# Mutations of a minibinder against a gammaproteobacterial acyl-CoA thioesterase

A proline in a loop near the C-terminal end of the target, an acyl-CoA thioesterase from Gammaproteobacteria, is the landmark of this binding site. It lies among basic residues, beside a valine-rich patch of β-sheet. The binder is a 66-residue miniprotein that meets the site with a long helix and a small sheet. All structures here are generated by a model, and all effects on binding are predicted by scoring them rather than measured.

Target sequence: MNDDLKLSQNQPVWDLPAPFILDLTVDASVIDHYGHVNNAAYVSWLQDASWAHSNSIGLAIDQYRELNRAMVVHRHEINYLAPAFSQDQLQIATWVVMLENKLTLTRQFQIFRLEDQRCILRANTKFVCVELSSGKPRRMPELFIKGYSQLLVNNYSD

Starting binder sequence: MDEDEELEEFRREFEPATELIREILNEYITKISADQFLALEFIDGKLTQTYRDPSGKVRIKRYKLN

Predicted starting complex, target first:
Amino acid sequence: MNDDLKLSQNQPVWDLPAPFILDLTVDASVIDHYGHVNNAAYVSWLQDASWAHSNSIGLAIDQYRELNRAMVVHRHEINYLAPAFSQDQLQIATWVVMLENKLTLTRQFQIFRLEDQRCILRANTKFVCVELSSGKPRRMPELFIKGYSQLLVNNYSD
Amino acid sequence: MDEDEELEEFRREFEPATELIREILNEYITKISADQFLALEFIDGKLTQTYRDPSGKVRIKRYKLN
Repeated sequence: MNDDLKLSQNQPVWDLPAPFILDLTVDASVIDHYGHVNNAAYVSWLQDASWAHSNSIGLAIDQYRELNRAMVVHRHEINYLAPAFSQDQLQIATWVVMLENKLTLTRQFQIFRLEDQRCILRANTKFVCVELSSGKPRRMPELFIKGYSQLLVNNYSD
Repeated sequence: MDEDEELEEFRREFEPATELIREILNEYITKISADQFLALEFIDGKLTQTYRDPSGKVRIKRYKLN
């Protein structure tokens, strides 16, 4: 009886508090001919989580379009810690960890597989705010600063 | 020293790709739904787009700059 409970799913151990979590089941369509999830799928999941998190505070693509802004990835570090397979049940976590100079937004990510409670990916991504109409870097509008500051994991110190 | 200097450094770095970035963003954000636009990356002078095609498959396109 108790030994069977050791095989049940436990909560992931997240690196930071209060993650925004996107759940997904790995579909066979993202499996390459080696039997593993291809790297493009991982990137797409990080971006899906990023948009879902921004949407949760009303900063959707409509708001980006109205304010003449977009985010461009300027740096990322992605550590692929373990492969994922078809039908794996994953949780993708994201946090906003830095806002700098009204220009850059940094996110941290983790992916956990629920069946074995294994962290399969860690990532950090730095975005630069750009103007849609020109493609040039441009400072975030006040709506972005107020919105993304609410998401800062360190409770918006200073 | 000041905040304008960092903005100008990014603008200089991005300058070779600015027009192409504008074209991609306007095609996907102003004309195409958000569910087809995933990411645009400008890293080490290389411009890469991740998007969903009409069938829902994730694709990566790398752009050449001059």

In the starting design, binder helix residues L7, F10, R11 and F14 surround that proline, target P137, and the two phenylalanines also reach target H74 and V128. Farther along the helix, L25 and I29 meet target L132. Binder L40 and F42, in the first strand, form backbone hydrogen bonds with target V73. Each mutant is made from, and compared with, the best design so far, called the reference.

(1) E6M/L25P/L40I/E41Q is a far poorer predicted binder than the starting design. The mutant cannot be placed reliably on the target, so its contacts are unknown. In the reference, L25 lies within the helix against target A70 and L132. Proline lacks the amide hydrogen that a helix needs, making L25P the likeliest cause, although the other mutations may contribute.

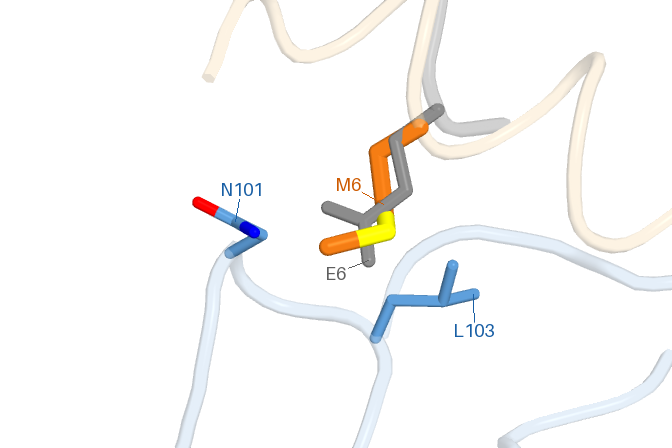
E6M is shown near target N101 and L103, with the old side chain gray, the new one orange and target residues blue. Here and below, any dashes link polar atoms that lie close in one sampled model; the text counts only contacts that most of the models share.

(2) Predicted affinity is lower for E6D/F10I/F14H/I21V. In the helix, I10 no longer reaches target H74 or T104, H14 retains only target P137, and E13 loses its hydrogen bond to target H74. A new salt bridge from D6 to target R139 apparently cannot make up for the nonpolar surface that the phenyl rings had covered.

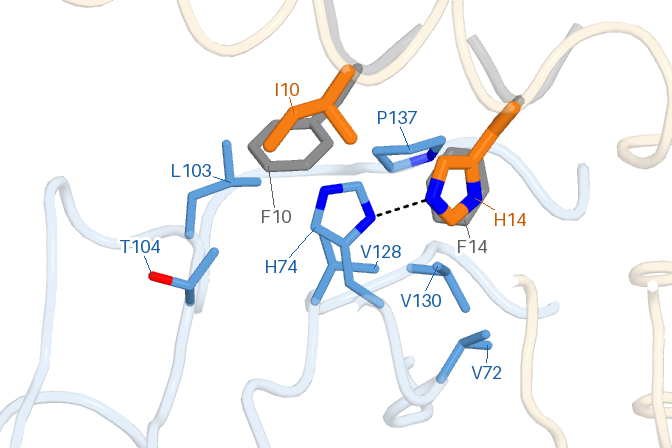
F10I and F14H are shown with target V72, H74, V128 and P137.

(3) E6L/F10Y/R11E/T18S is predicted to be neutral. Y10 keeps the phenylalanine's contacts and adds a hydrogen bond to target K126, while S18 bonds to the backbone of target G135. Binder positions 6 and 11 give up hydrogen bonds to target N101 and P137, so gains and losses may cancel.

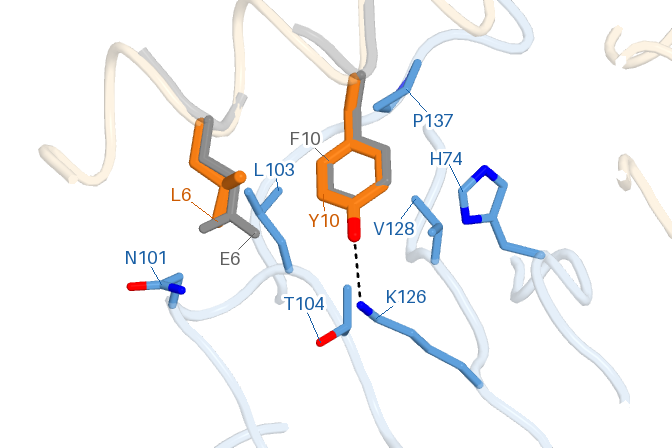
F10Y and E6L appear beside target H74, N101, L103 and K126.

(4) E3D/F10Y/E13Q/F42I is inferior by the score. Y10 forms no bond to target K126 this time, and Q13 still hydrogen-bonds to target H74 but fits less closely against it. Strand pairing survives at I42, although neighboring I43 loses target V73. Since F10Y also occurs in neutral mutant 3, suspicion falls on the other mutations or on the combination.

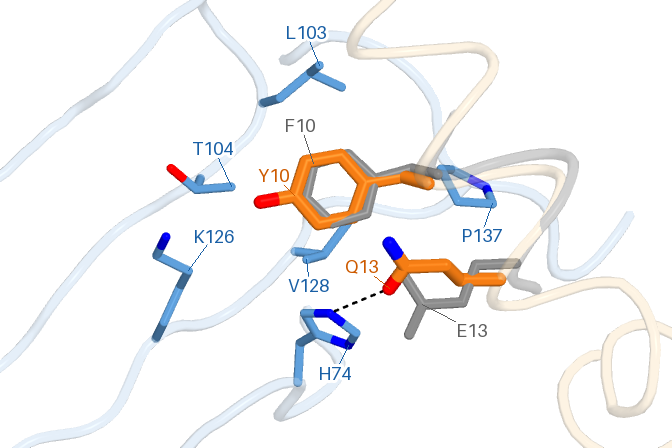
F10Y and E13Q are drawn with target H74, T104, V128 and P137.

(5) T18R/L20K/T30V leaves predicted affinity about the same. The longer R18 extends from the helix along the target loop and hydrogen-bonds to the backbone of S134, with no evident net benefit. K20 makes no lasting contact, and V30, like the threonine it replaces, only grazes target R65 and L132.

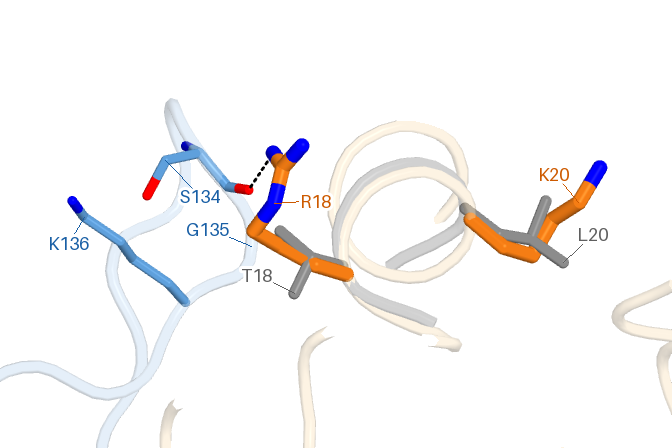
T18R and L20K are shown with target S134, G135 and K136.

(6) E6D/L7Y/E41T/V58K is level with the reference by the score. Y7 adds a hydrogen bond to the backbone of target P137, and K58, in the third strand, trades contact with target A40 for a salt bridge to target D48. Lost hydrogen bonds at binder E3 and N26, and the approach of binder R11 to the like-charged target K136, may offset these gains.

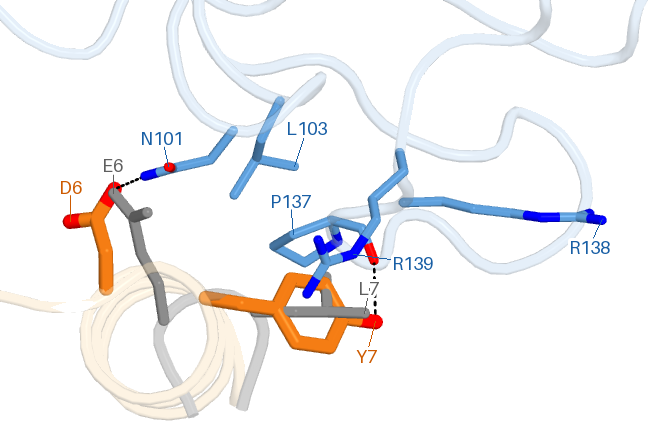
L7Y and E6D appear with target N101, L103 and P137.

(7) For R11E/T18R/Q36R, the predicted effect is neutral. The helix exchanges one hydrogen bond to the target loop backbone for another: glutamate cannot donate to target P137 as R11 does, while R18 bonds to target S134. Binder position 36 stays clear of the interface.

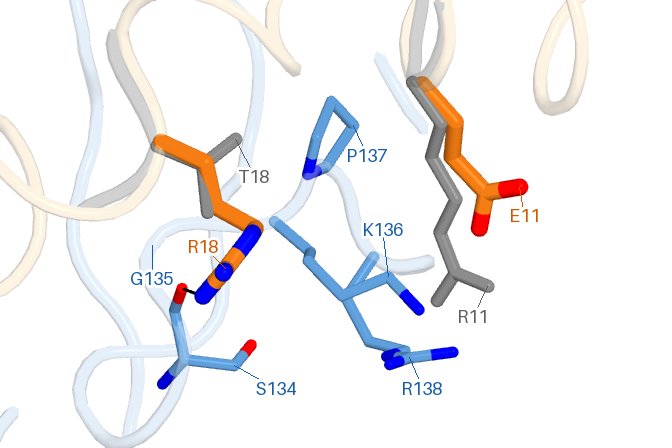
T18R and R11E are drawn along target residues S134 to R138.

(8) F10Y/N26E/I43T is an equivalent predicted binder. Y10 again bonds to target K126, but E26 loses the hydrogen bond to the backbone of target L132. The smaller T43 retains only H74 of the target strand, while binder E41 picks up target H76, perhaps in compensation. The starting design remains the reference.

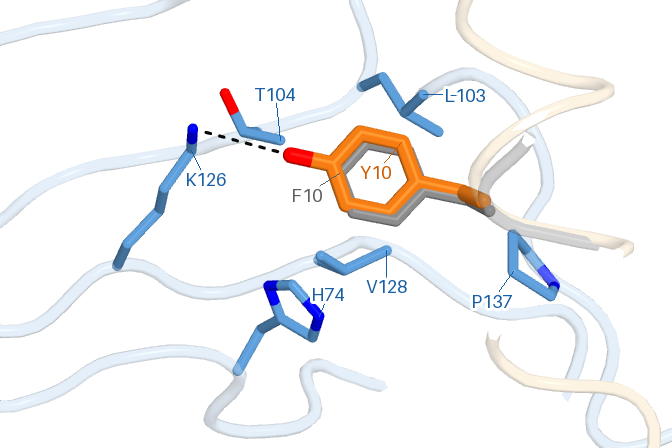
F10Y is shown among target H74, L103, K126, V128 and P137.

(9) Predicted affinity is higher for T30V/E41M/I60V, which becomes the reference. The flexible, nonpolar M41 spans target V73 and H76, where glutamate touched only V73. V30 now rests on target L132 and makes a backbone hydrogen bond to target R65, while V60 largely withdraws from target A40. Binder F37 and L38 also engage target W51. Closer seating of the helix end and first strand may explain the gain, but no mutation is isolated, and T30V also occurs in neutral mutant 5.

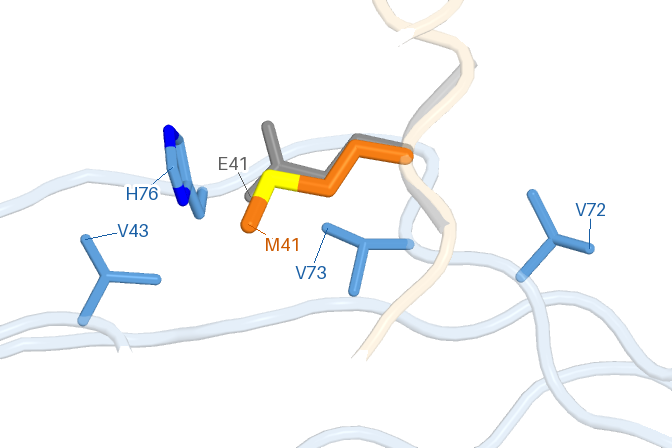
E41M appears beside target V43, V72, V73 and H76.

(10) E3D/I29S/F42Y is predicted to be deleterious. S29 keeps its backbone hydrogen bond to target R65 but loses target I61, and the recently gained contacts of binder V30 and F37 disappear. A small polar side chain probably anchors the helix poorly on this hydrophobic patch. However, mutant 4 also combines E3D with a replacement of F42, so these may share responsibility.

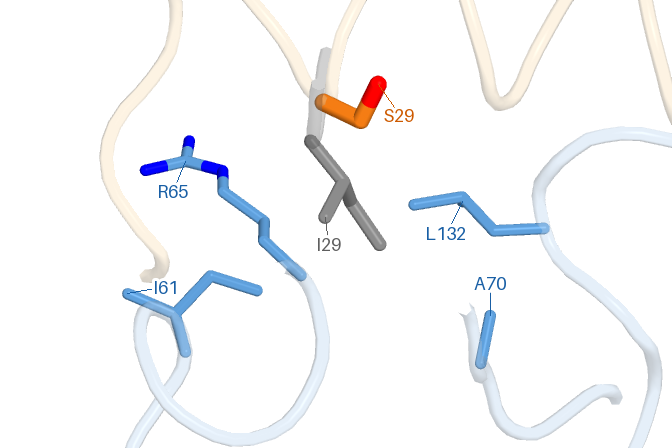
I29S is drawn with target I61, R65, A70 and L132.

(11) E3S/T18K/E23Q is a poorer predicted binder. The mutated helix positions do not explain this: S3 gains a hydrogen bond to target R139, K18 keeps the threonine's partners, and Q23 stays off the target. The cause may be indirect, as binder V30 and F37 lose their contacts and R11 moves near the positively charged target K136.

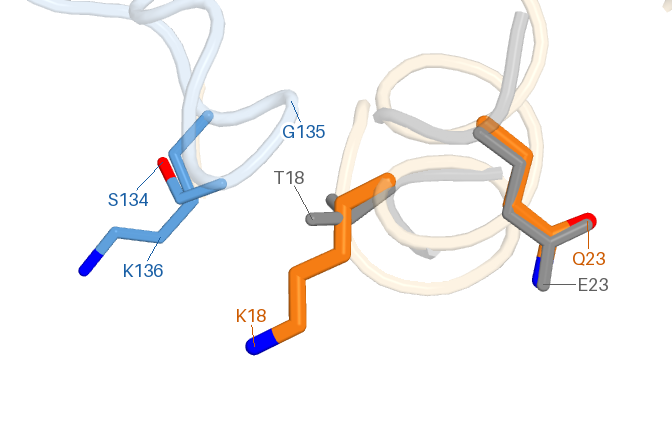
T18K and E23Q are shown with target S134, G135 and K136.

(12) With F14V/R22T/I29Y/F37L, predicted affinity is much lower. V14 touches target P137 but falls short of V72, H74, V128 and V130 on the target sheet, and L37 loses target W51. Y29 reaches additional target residues, Y64 and A70, and T22 hydrogen-bonds to the target loop backbone. Removal of the two phenyl rings seems to outweigh these additions.

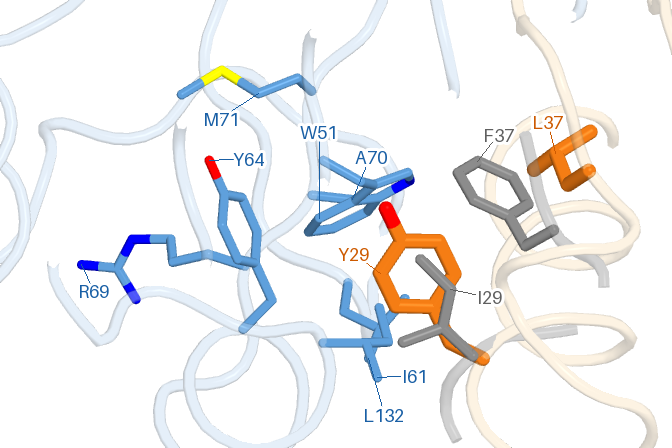
I29Y and F37L appear with target W51, I61, Y64 and L132.

(13) E3S/T18R/Q49L/T50L is predicted to be beneficial, and all four mutations pass into the new reference. In the second strand, L50 lies against target V43 and S44, where threonine only brushed V43; L49 has no steady partner. S3 and R18 add hydrogen bonds to target R139 and the backbone of target S134. Because E3S and T18R occur earlier in mutants that bring no improvement, the added nonpolar contact of L50 is a plausible, though unisolated, source of the gain.

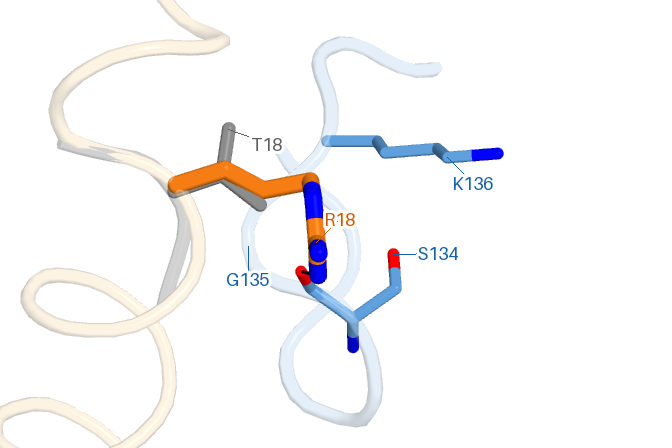
T18R is drawn beside target S134, G135 and K136.

(14) A39I/L40I/F42A is inferior to this reference by the score. The first strand keeps its backbone pairing, and I39 and I40 add contacts with target V73 and V72, respectively. Elsewhere, binder I43 loses target V73, L50 loses target S44, and V30 loses its bond to target R65. The branched side chains or the missing F42 ring may alter how the sheet sits.

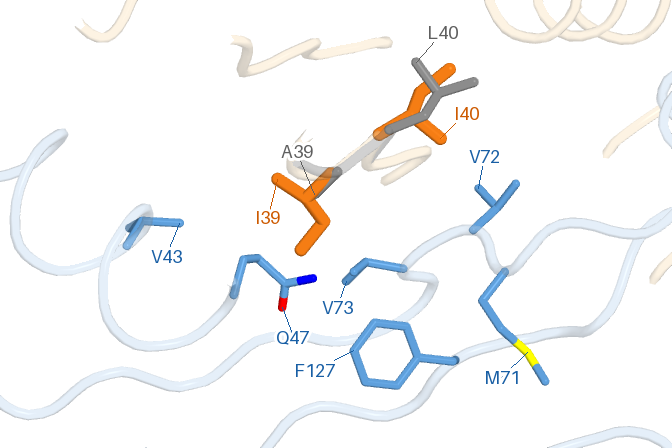
A39I and L40I are shown with target Q47, V72 and V73.

(15) Predicted affinity is essentially unchanged by E6K/I29L/M41F. L29 reproduces the contacts of isoleucine with target I61, R65 and L132, suggesting that a similarly sized aliphatic residue suffices. F41 extends to target V43 and H76, while K6 gives up the hydrogen bond to target N101.

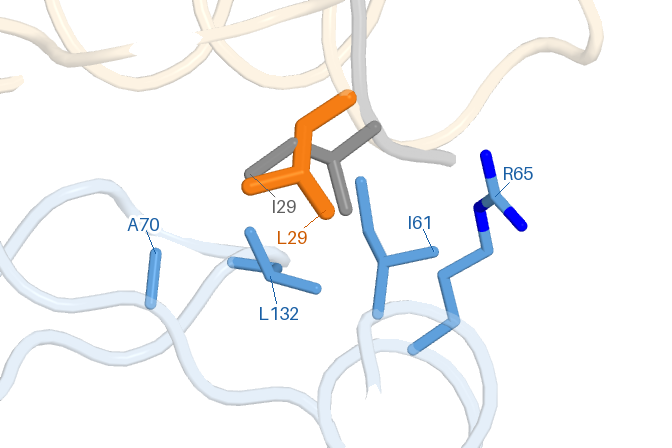
I29L appears among target I61, R65, A70 and L132.

(16) R11V/F14S/L40V is predicted to be strongly deleterious. S14 retains none of the phenylalanine's contacts, and V11 cannot hydrogen-bond to target P137. The start of the helix also rearranges, with D4 losing its salt bridge to target R139. Since V40 preserves strand pairing, the vacated hydrophobic site at binder position 14 is the most likely cause.

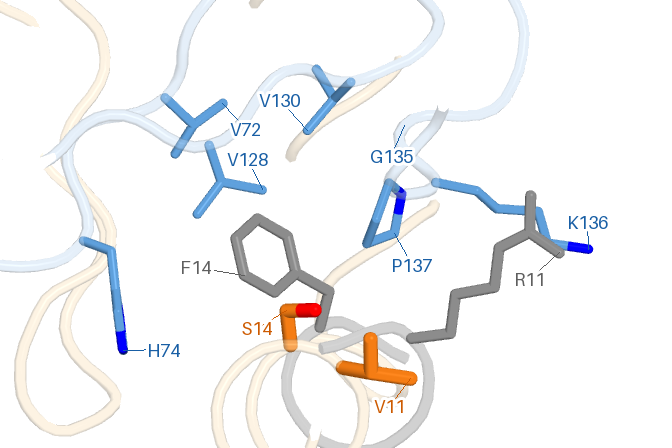
F14S and R11V are drawn with target V72, H74, V128, V130 and P137.

(17) F14Y/R22Q/F37V is far inferior by the score. No dependable binding geometry emerges, so any explanation rests on the reference. There, F14 sits among target valines, where an added hydroxyl could be buried without a partner, and F37 touches target W51 and I61, which valine may be too short to reach.

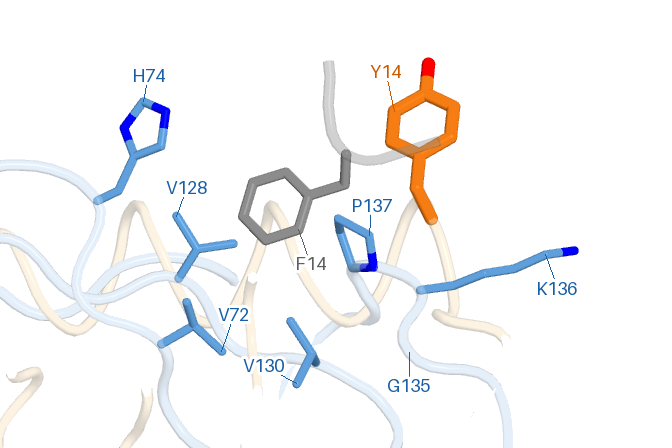
F14Y is overlaid on the reference pose, with target V72, H74, V128, V130 and P137.

(18) R11E/R18K/A39S is predicted to be neutral. E11 and K18 lose the hydrogen bonds to the backbone of target P137 and S134, and K18 lies near the like-charged target K136. S39 still touches target Q47. These bonds to the loop therefore appear dispensable, perhaps because water competes for them.

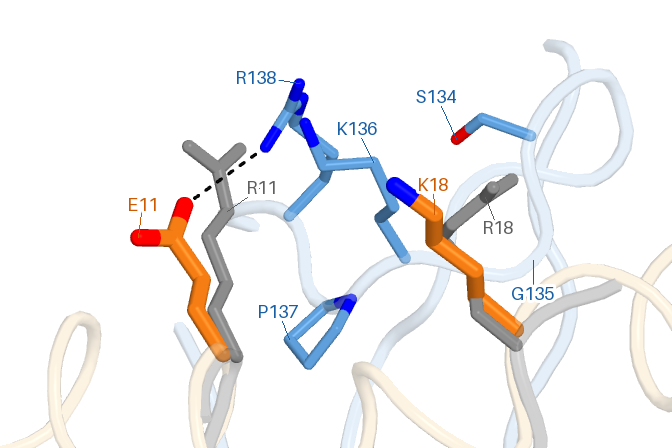
R18K and R11E are shown along target residues S134 to R138.

The best design is mutant 13, which carries T30V/E41M/I60V together with E3S/T18R/Q49L/T50L. It is a far better predicted binder than the starting design, and its interface is modelled with confidence.

Final binder sequence: MDSDEELEEFRREFEPARELIREILNEYIVKISADQFLALMFIDGKLTLLYRDPSGKVRVKRYKLN

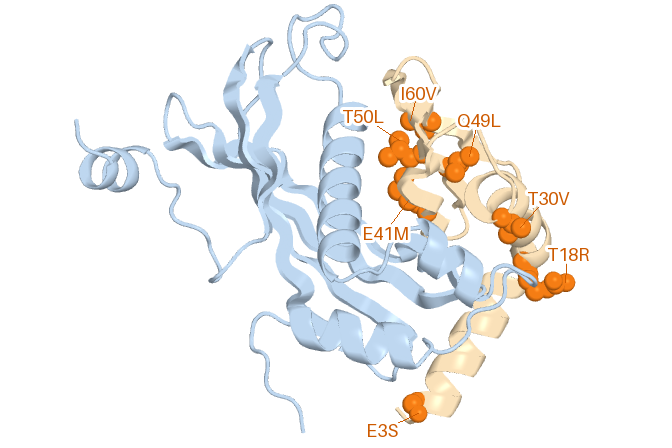
The whole final complex is shown with the target pale blue, the binder pale orange and the side chains that differ from the start as orange spheres.

The predictions favor a helix that sets aromatic rings between target P137 and the sheet around target H74 and V128. Phenylalanine at binder position 14 is the clearest preference: every mutant with histidine, valine, serine or tyrosine there fares worse, although each carries other mutations. Position 10 accommodates phenylalanine or tyrosine. Toward the other end of the helix, the patch formed by target I61 and L132 suits isoleucine or leucine at position 29, and proline is best avoided at position 25.

In the binder's sheet, the favored designs pair L40 and F42 with the backbone of target V73, place F37 against target W51, and offer nonpolar side chains at positions 41 and 50 to target V73 and V43. Replacements of F37, L40 or F42 occur only in poorer predicted binders, so these residues are best retained. Binder positions 6, 11 and 18 are more permissive, and extra hydrogen bonds or salt bridges bring no consistent gain. Overall, the predictions favor broad hydrophobic coverage around intact strand pairing, and disfavor small or polar replacements for the residues that provide it.